# Mutating a nanobody against cellular retinoic acid-binding protein 1

The target was cellular retinoic acid-binding protein 1.

Target sequence: MVEAFVGTWNLKQSDNFDEYMKELGVGFATRKVGNMTKPTTIISVDGDKVTLKTQSSFKSTEMNFKLGEEFDEVTADDRKVKSIVTIEDGKMIHKQKWDDKETTLMREVDGNKLLLTLTIGTITSKRHYEKAE

Starting nanobody, numbered sequentially along the chain: QLQLVESGGGLVQAGGSLRLSCTASGSTNWMGWFRQGPGKEREFVAYIITSSGSTYYADSVKGRFTISRDNAKNTLYLQMNSLKSEDTAVYYCAALAVYSVGGFDVWGKGTRVTVSS

Predicted starting complex, target first:
Amino acid sequence: MVEAFVGTWNLKQSDNFDEYMKELGVGFATRKVGNMTKPTTIISVDGDKVTLKTQSSFKSTEMNFKLGEEFDEVTADDRKVKSIVTIEDGKMIHKQKWDDKETTLMREVDGNKLLLTLTIGTITSKRHYEKAE
Amino acid sequence: QLQLVESGGGLVQAGGSLRLSCTASGSTNWMGWFRQGPGKEREFVAYIITSSGSTYYADSVKGRFTISRDNAKNTLYLQMNSLKSEDTAVYYCAALAVYSVGGFDVWGKGTRVTVSS
């Protein structure tokens, strides 16, 4: 199930990401640079441990987690959040909570395509990745 | 705290040139120029990635403006050629510090550029 997400994924298209970042409190100039950045996401599995890396010339992050277990995460925009990642109906659901706020990062794979859906409140951003291998 | 200090603004005739400078007090992930014309929203002009030196430009300034950086002086430059009246604006240096918290941009106070006909 998690094996479907394993691979190297390159961002190809992004919709409404500026509005998502704005709701997160990301500054105007950083949002403009972020909108021009096309990161690579690398997902790997070793036993029950999942590693998810996001790499770009601007910023790189790495998460190491087990499905269903809460962990501490420092996001690319430097939020310190409590995170949990689950797989539900073949979708990888990553919830982040900090202060009184919550955002959801949902990943779906269809062949060589990965769709990242970002939600916060009523704002939705869709970011389309393609498999590099 | 990262501080950015701009200089080089002034009055210039259309078709003329100006060079803006911005000195940073610390390390940055990227540096760039934004501008705000009269009655307009602040808009992107150009940025440079500190580590790679890669540059990016708004379509409205491509071929006329050149962004560059002197790493030893920690100084960003914007060479503005073939200036037009629509380039009249306050030009702001912006950056993301290596140790920024919460994704906060750092901004200079701005330098005024006026292009007369």

All structures and effects here came from comparing computed models of the interface, and none was measured.

## The start of the target helix

With D105→L, predicted binding weakened sharply. In the parent, the best design so far, D105 lay against target G27 and A29 and hydrogen-bonded to target T30 and the backbone of F28, A29 and T30. These residues begin a helix, where exposed backbone NH groups suit a carboxylate. Leucine cannot accept such bonds, which may explain why the variant could not be placed reliably.

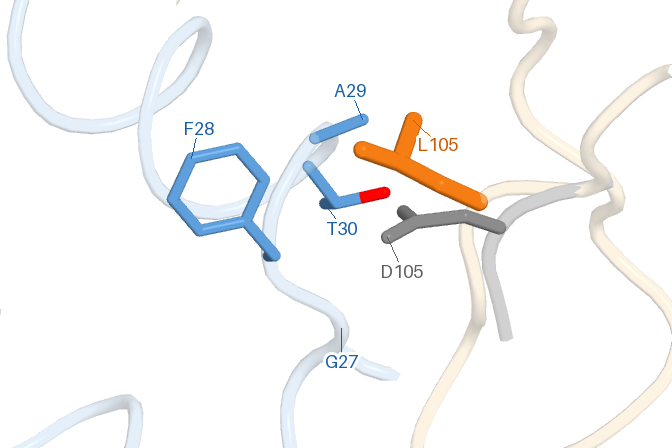
D105→L laid onto the parent's pose by target G27, F28, A29 and T30, with the old side chain gray, the new one orange and target residues blue. The close-ups each come from a single predicted structure, whose polar contacts are dashed; the text follows the consensus of the predictions, so the two can differ.

For the W30→V and D105→N variant, computed affinity declined steeply, and no dependable binding arrangement emerged. Valine offers much less surface than binder W30 had spread over target A29, V33 and F58, while asparagine keeps aspartate's shape without its charge. Either loss could have been responsible.

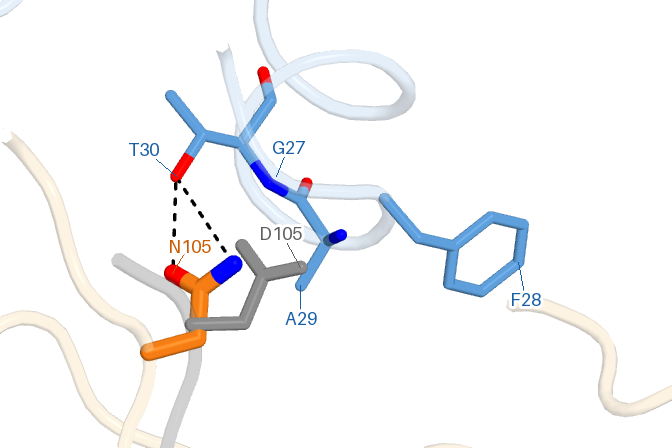
D105→N beside target G27, F28, A29 and T30.

## The target loops around F58 and D78

Together, L96→Y and V101→P raised predicted affinity greatly, and this variant became the parent. Binder L96 had rested on target F58, whereas tyrosine reached target T30 and D78 and hydrogen-bonded to D78 and the D77 backbone. A ring tipped with a hydroxyl plausibly suited this polar loop. Binder V101 had only grazed target D78, and proline made no lasting contact, though it may have shaped the binder's loop. Binder Y56 also gained a hydrogen bond to target S57, and binder V98 settled against target D78.

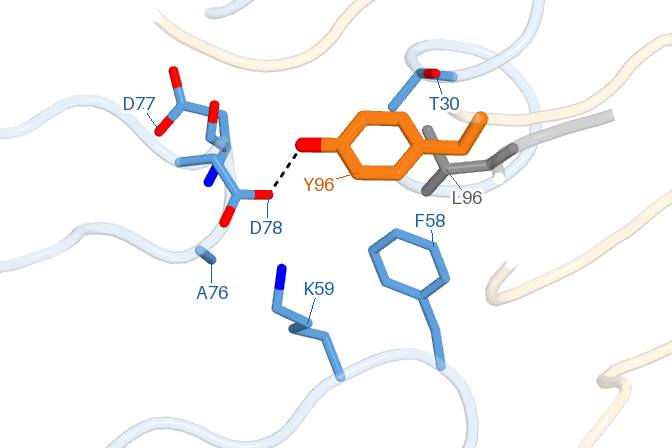
L96→Y among target T30, F58, K59, A76, D77 and D78.

When I49→S and D105→W were introduced, the computed verdict was severe impairment. The small serine all but lost isoleucine's contact with target S57. Tryptophan lay on target A29, V33 and F58 and kept a hydrogen bond to T30, but made none to the helix backbone. Binder W30 also lost target A29 and T30, suggesting that the two rings competed for space.

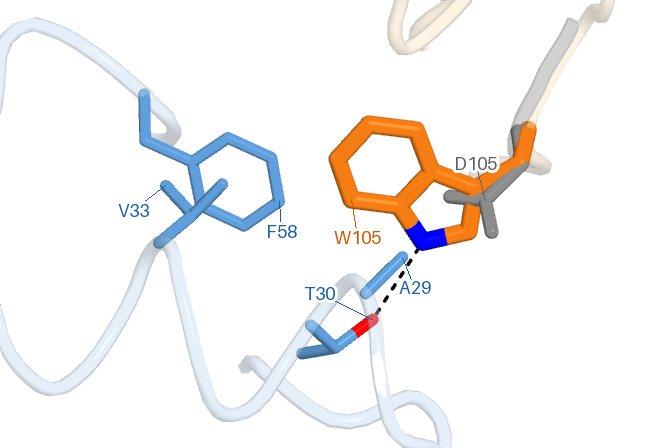
D105→W by target A29, T30, V33 and F58, with the parent laid onto the new pose.

Following W30→F and Y96→L, the modelled complex showed much poorer binding. The binder shifted, and its F30 retained only target V33 and F58. Leucine gave up tyrosine's hydrogen bonds to the acidic loop and sat on target A29, T30, V33 and F58, while binder D105 lost its bond to the target T30 backbone. This fitted a role for the tyrosine without isolating it.

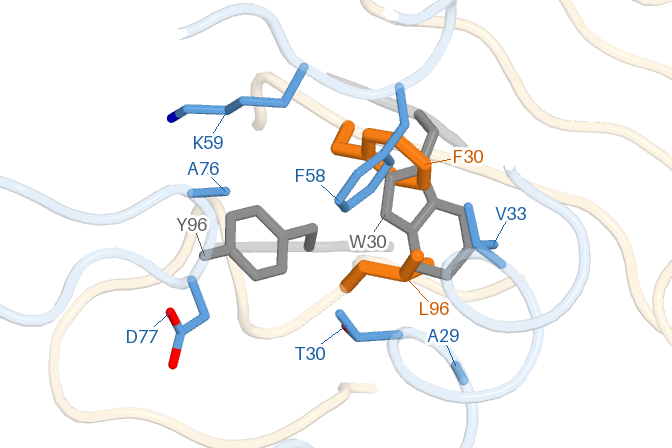
Y96→L and W30→F with target A29, T30, V33, F58, K59, A76 and D77.

Were the binder to take on W30→L and D105→L, the expected result would be a large loss of binding. No trustworthy placement was found. The pair removed both the ring covering target A29, T30, V33 and F58 and the carboxylate at the start of the helix.

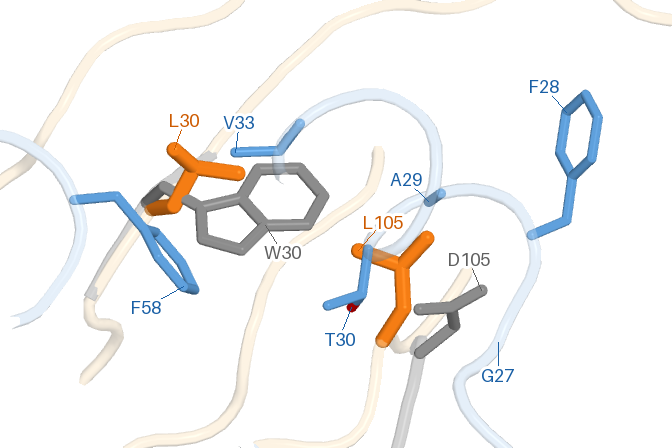
D105→L and W30→L laid onto the parent's pose by target G27, F28, A29, T30, V33 and F58.

## The binder's long loop and position 30

With V98→A and G102→P, predicted binding weakened. Alanine, being shorter, did not keep valine's hold on target D78. Proline met target R79 where glycine had brushed D77 and D78, and binder G103 gained a backbone hydrogen bond with target G27. These additions apparently did not offset the lost packing or a stiffer loop.

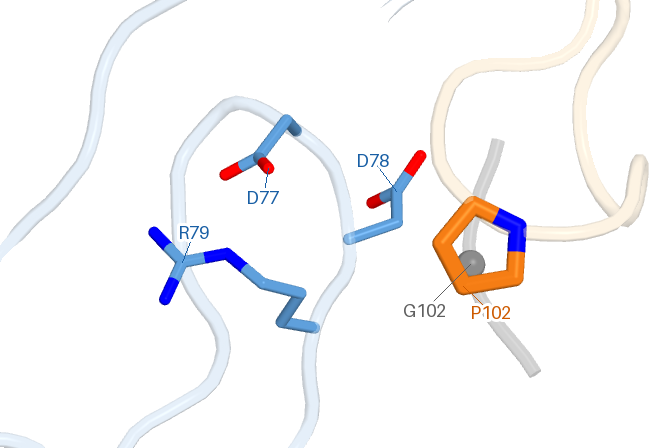
G102→P near target D77, D78 and R79.

For the V98→H and D105→L variant, modelled affinity fell heavily, and the binder's position became uncertain. Histidine replaced the valine that had touched target D78, but its effect could not be read, since D105→L had been very damaging alone.

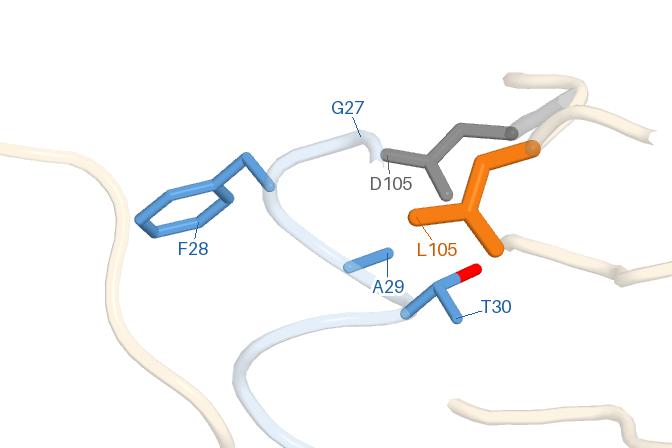
D105→L overlaid on the parent's pose, with target G27, F28, A29 and T30.

Here is what I49→H and D105→W did: they lowered predicted affinity greatly. Histidine scarcely reached target S57, and binder Y56 lost its hydrogen bond there. Tryptophan again lay across target A29, V33 and F58 without bonding to the helix backbone. Two different partners at binder position 49 had given similar results, pointing toward the shared tryptophan as the likelier cause.

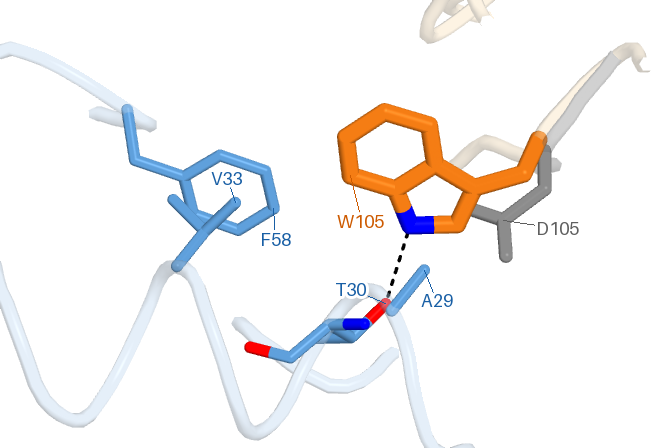
D105→W with target A29, T30, V33 and F58, the parent overlaid on the new pose.

When W30→Y and V98→L were introduced, the prediction was impaired binding. Tyrosine kept tryptophan's packing partners and added hydrogen bonds to target T30 and its backbone. Leucine, however, had no stable contact with target D78, and binder Y56 lost its bond to target S57. New hydrogen bonds need not pay off, since polar groups must give up water to form them.

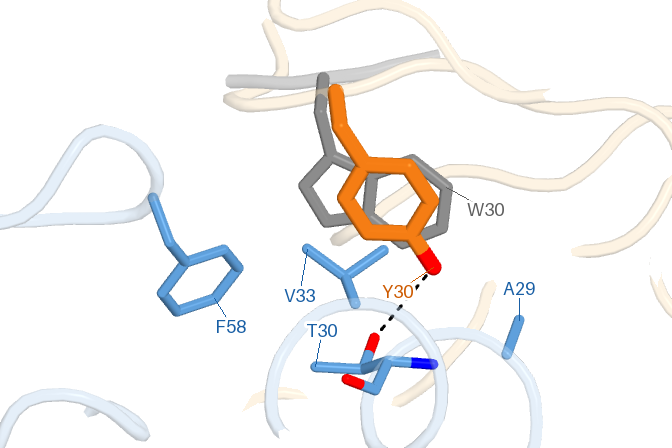
W30→Y against target A29, T30, V33 and F58.

Following D105→A, the complex showed greatly impaired binding in the model. Alanine only skimmed target A29 and T30, and a new hydrogen bond from the binder G103 backbone to target T30 did not compensate. Because alanine is too small to crowd the site, the loss of aspartate's polar interactions was the likely explanation.

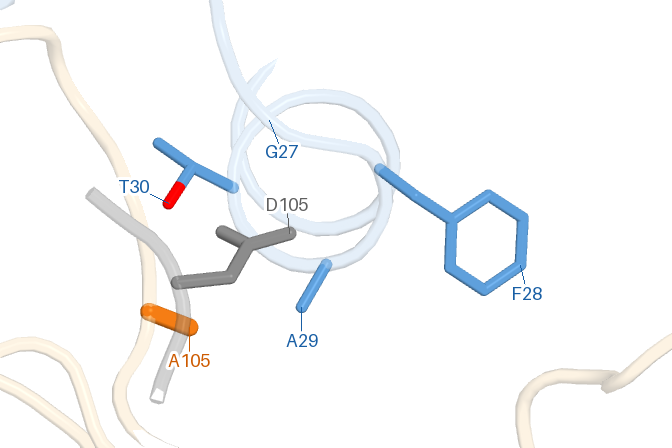
D105→A beside target G27, F28, A29 and T30.

Were the binder to take on W30→F and F104→K, the predicted result would be improved binding, so both were carried forward. Binder F30 covered the same target residues as tryptophan had. Lysine hydrogen-bonded to the target G25 backbone, where binder F104 had lacked a steady partner. At target D78, packing passed from binder Y96 and V98 to Y99, and the binder S100 backbone added a hydrogen bond. Neither mutation could be credited alone, but tolerance of F30 here suggested that Y96→L had driven the earlier loss.

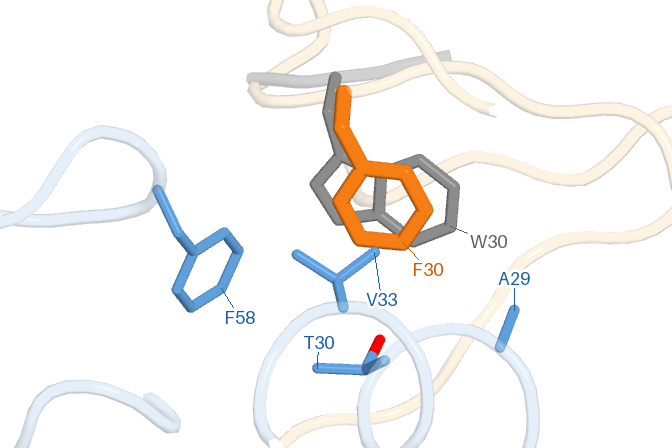
W30→F against target A29, T30, V33 and F58.

## The rim and centre of the interface

With A94→L and V98→I, computed binding weakened drastically. Binder A94 had lightly touched target A29, and binder V98 had done the same with target K59 and D78. Added bulk may have crowded the interface, but without a reliable structure the contacts offered no explanation.

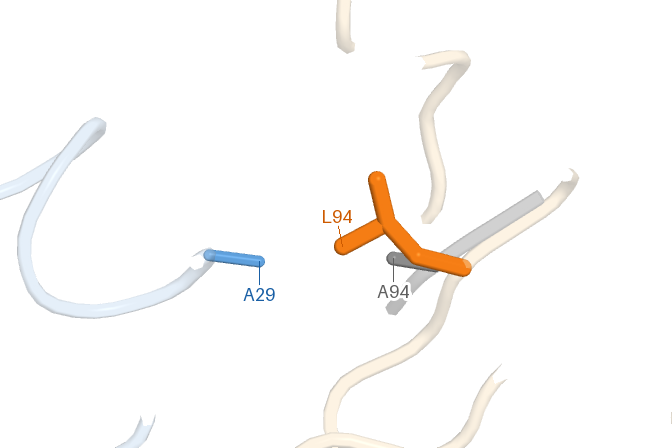
A94→L next to target A29.

For the P101→R variant, predicted affinity improved, making it the new parent. Proline had merely brushed target D77 and D78, whereas the long, positive arginine formed a salt bridge with target D99. Binder Y96 and V98 regained their packing on target D78 as binder Y99 and S100 let go, and Y96 bonded to the target D77 backbone. This single mutation probably helped by complementing an acidic patch, though freeing the loop from proline may have contributed.

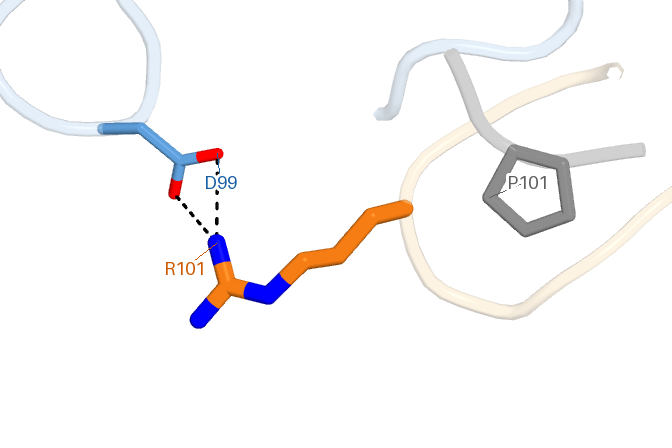
P101→R and target D99, with the parent laid onto the new pose.

Together, Y96→H and D105→M lowered expected affinity sharply, leaving no convincing model of the complex. Histidine is shorter than the tyrosine that had reached target D77 and D78, and methionine cannot reproduce aspartate's bonds to the helix, so both attachments were probably compromised.

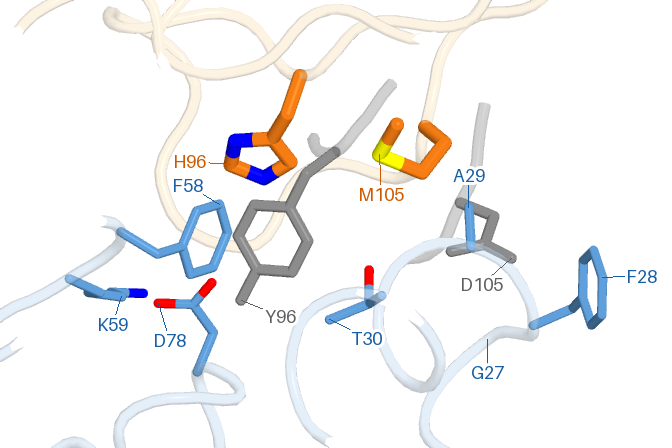
Y96→H and D105→M with target G27, F28, A29, T30, F58, K59 and D78.

When D105→F was introduced, the modelled verdict was severe impairment. The ring rested on target A29, T30 and V33 without hydrogen bonds, while binder N29 lost target F58 and binder F30 lost target A29. Nonpolar contact again seemed a poor substitute for the carboxylate.

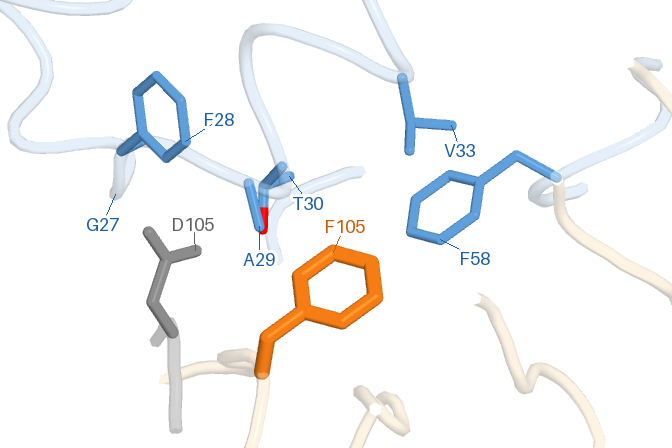
D105→F among target G27, F28, A29, T30, V33 and F58.

## The whole interface

The best design was the P101→R variant, predicted to bind far better than the start. Relative to that sequence, it carried W30→F, L96→Y, V101→R and F104→K.

Final sequence: QLQLVESGGGLVQAGGSLRLSCTASGSTNFMGWFRQGPGKEREFVAYIITSSGSTYYADSVKGRFTISRDNAKNTLYLQMNSLKSEDTAVYYCAAYAVYSRGGKDVWGKGTRVTVSS

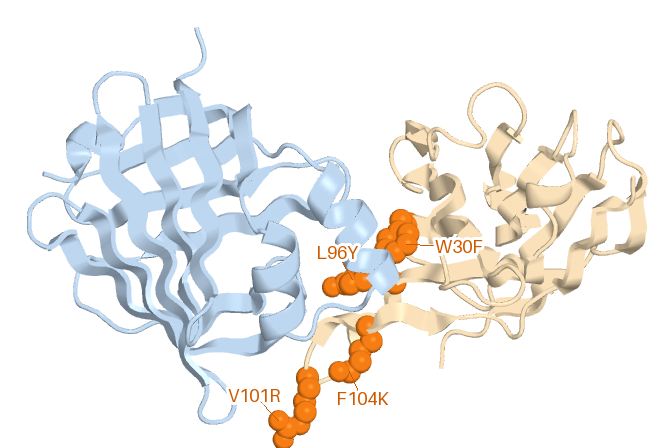
The final complex, with the target pale blue, the binder pale orange and side chains that differ from the start as orange spheres.

Above all, the predictions favored aspartate at binder position 105, capping the target helix at F28 to T30. They also favored tyrosine at binder 96 to reach target D77 and D78, and arginine at binder 101 to pair with target D99. Phenylalanine or tryptophan at binder 30 covered target V33 and F58, while the unmutated binder aromatics F34, F44, Y47, Y56 and W107 lined the helix. Binder K104 was favored only as part of a pair, and its hydrogen bond was not among the final contacts.

The predictions disfavored every replacement tried for binder D105, whether small, nonpolar or aromatic, as well as the neutral amide in its one pairing. Variants that replaced binder I49, A94, V98 or G102 also fared worse, though always alongside a second mutation, so the case for preserving those residues was less certain.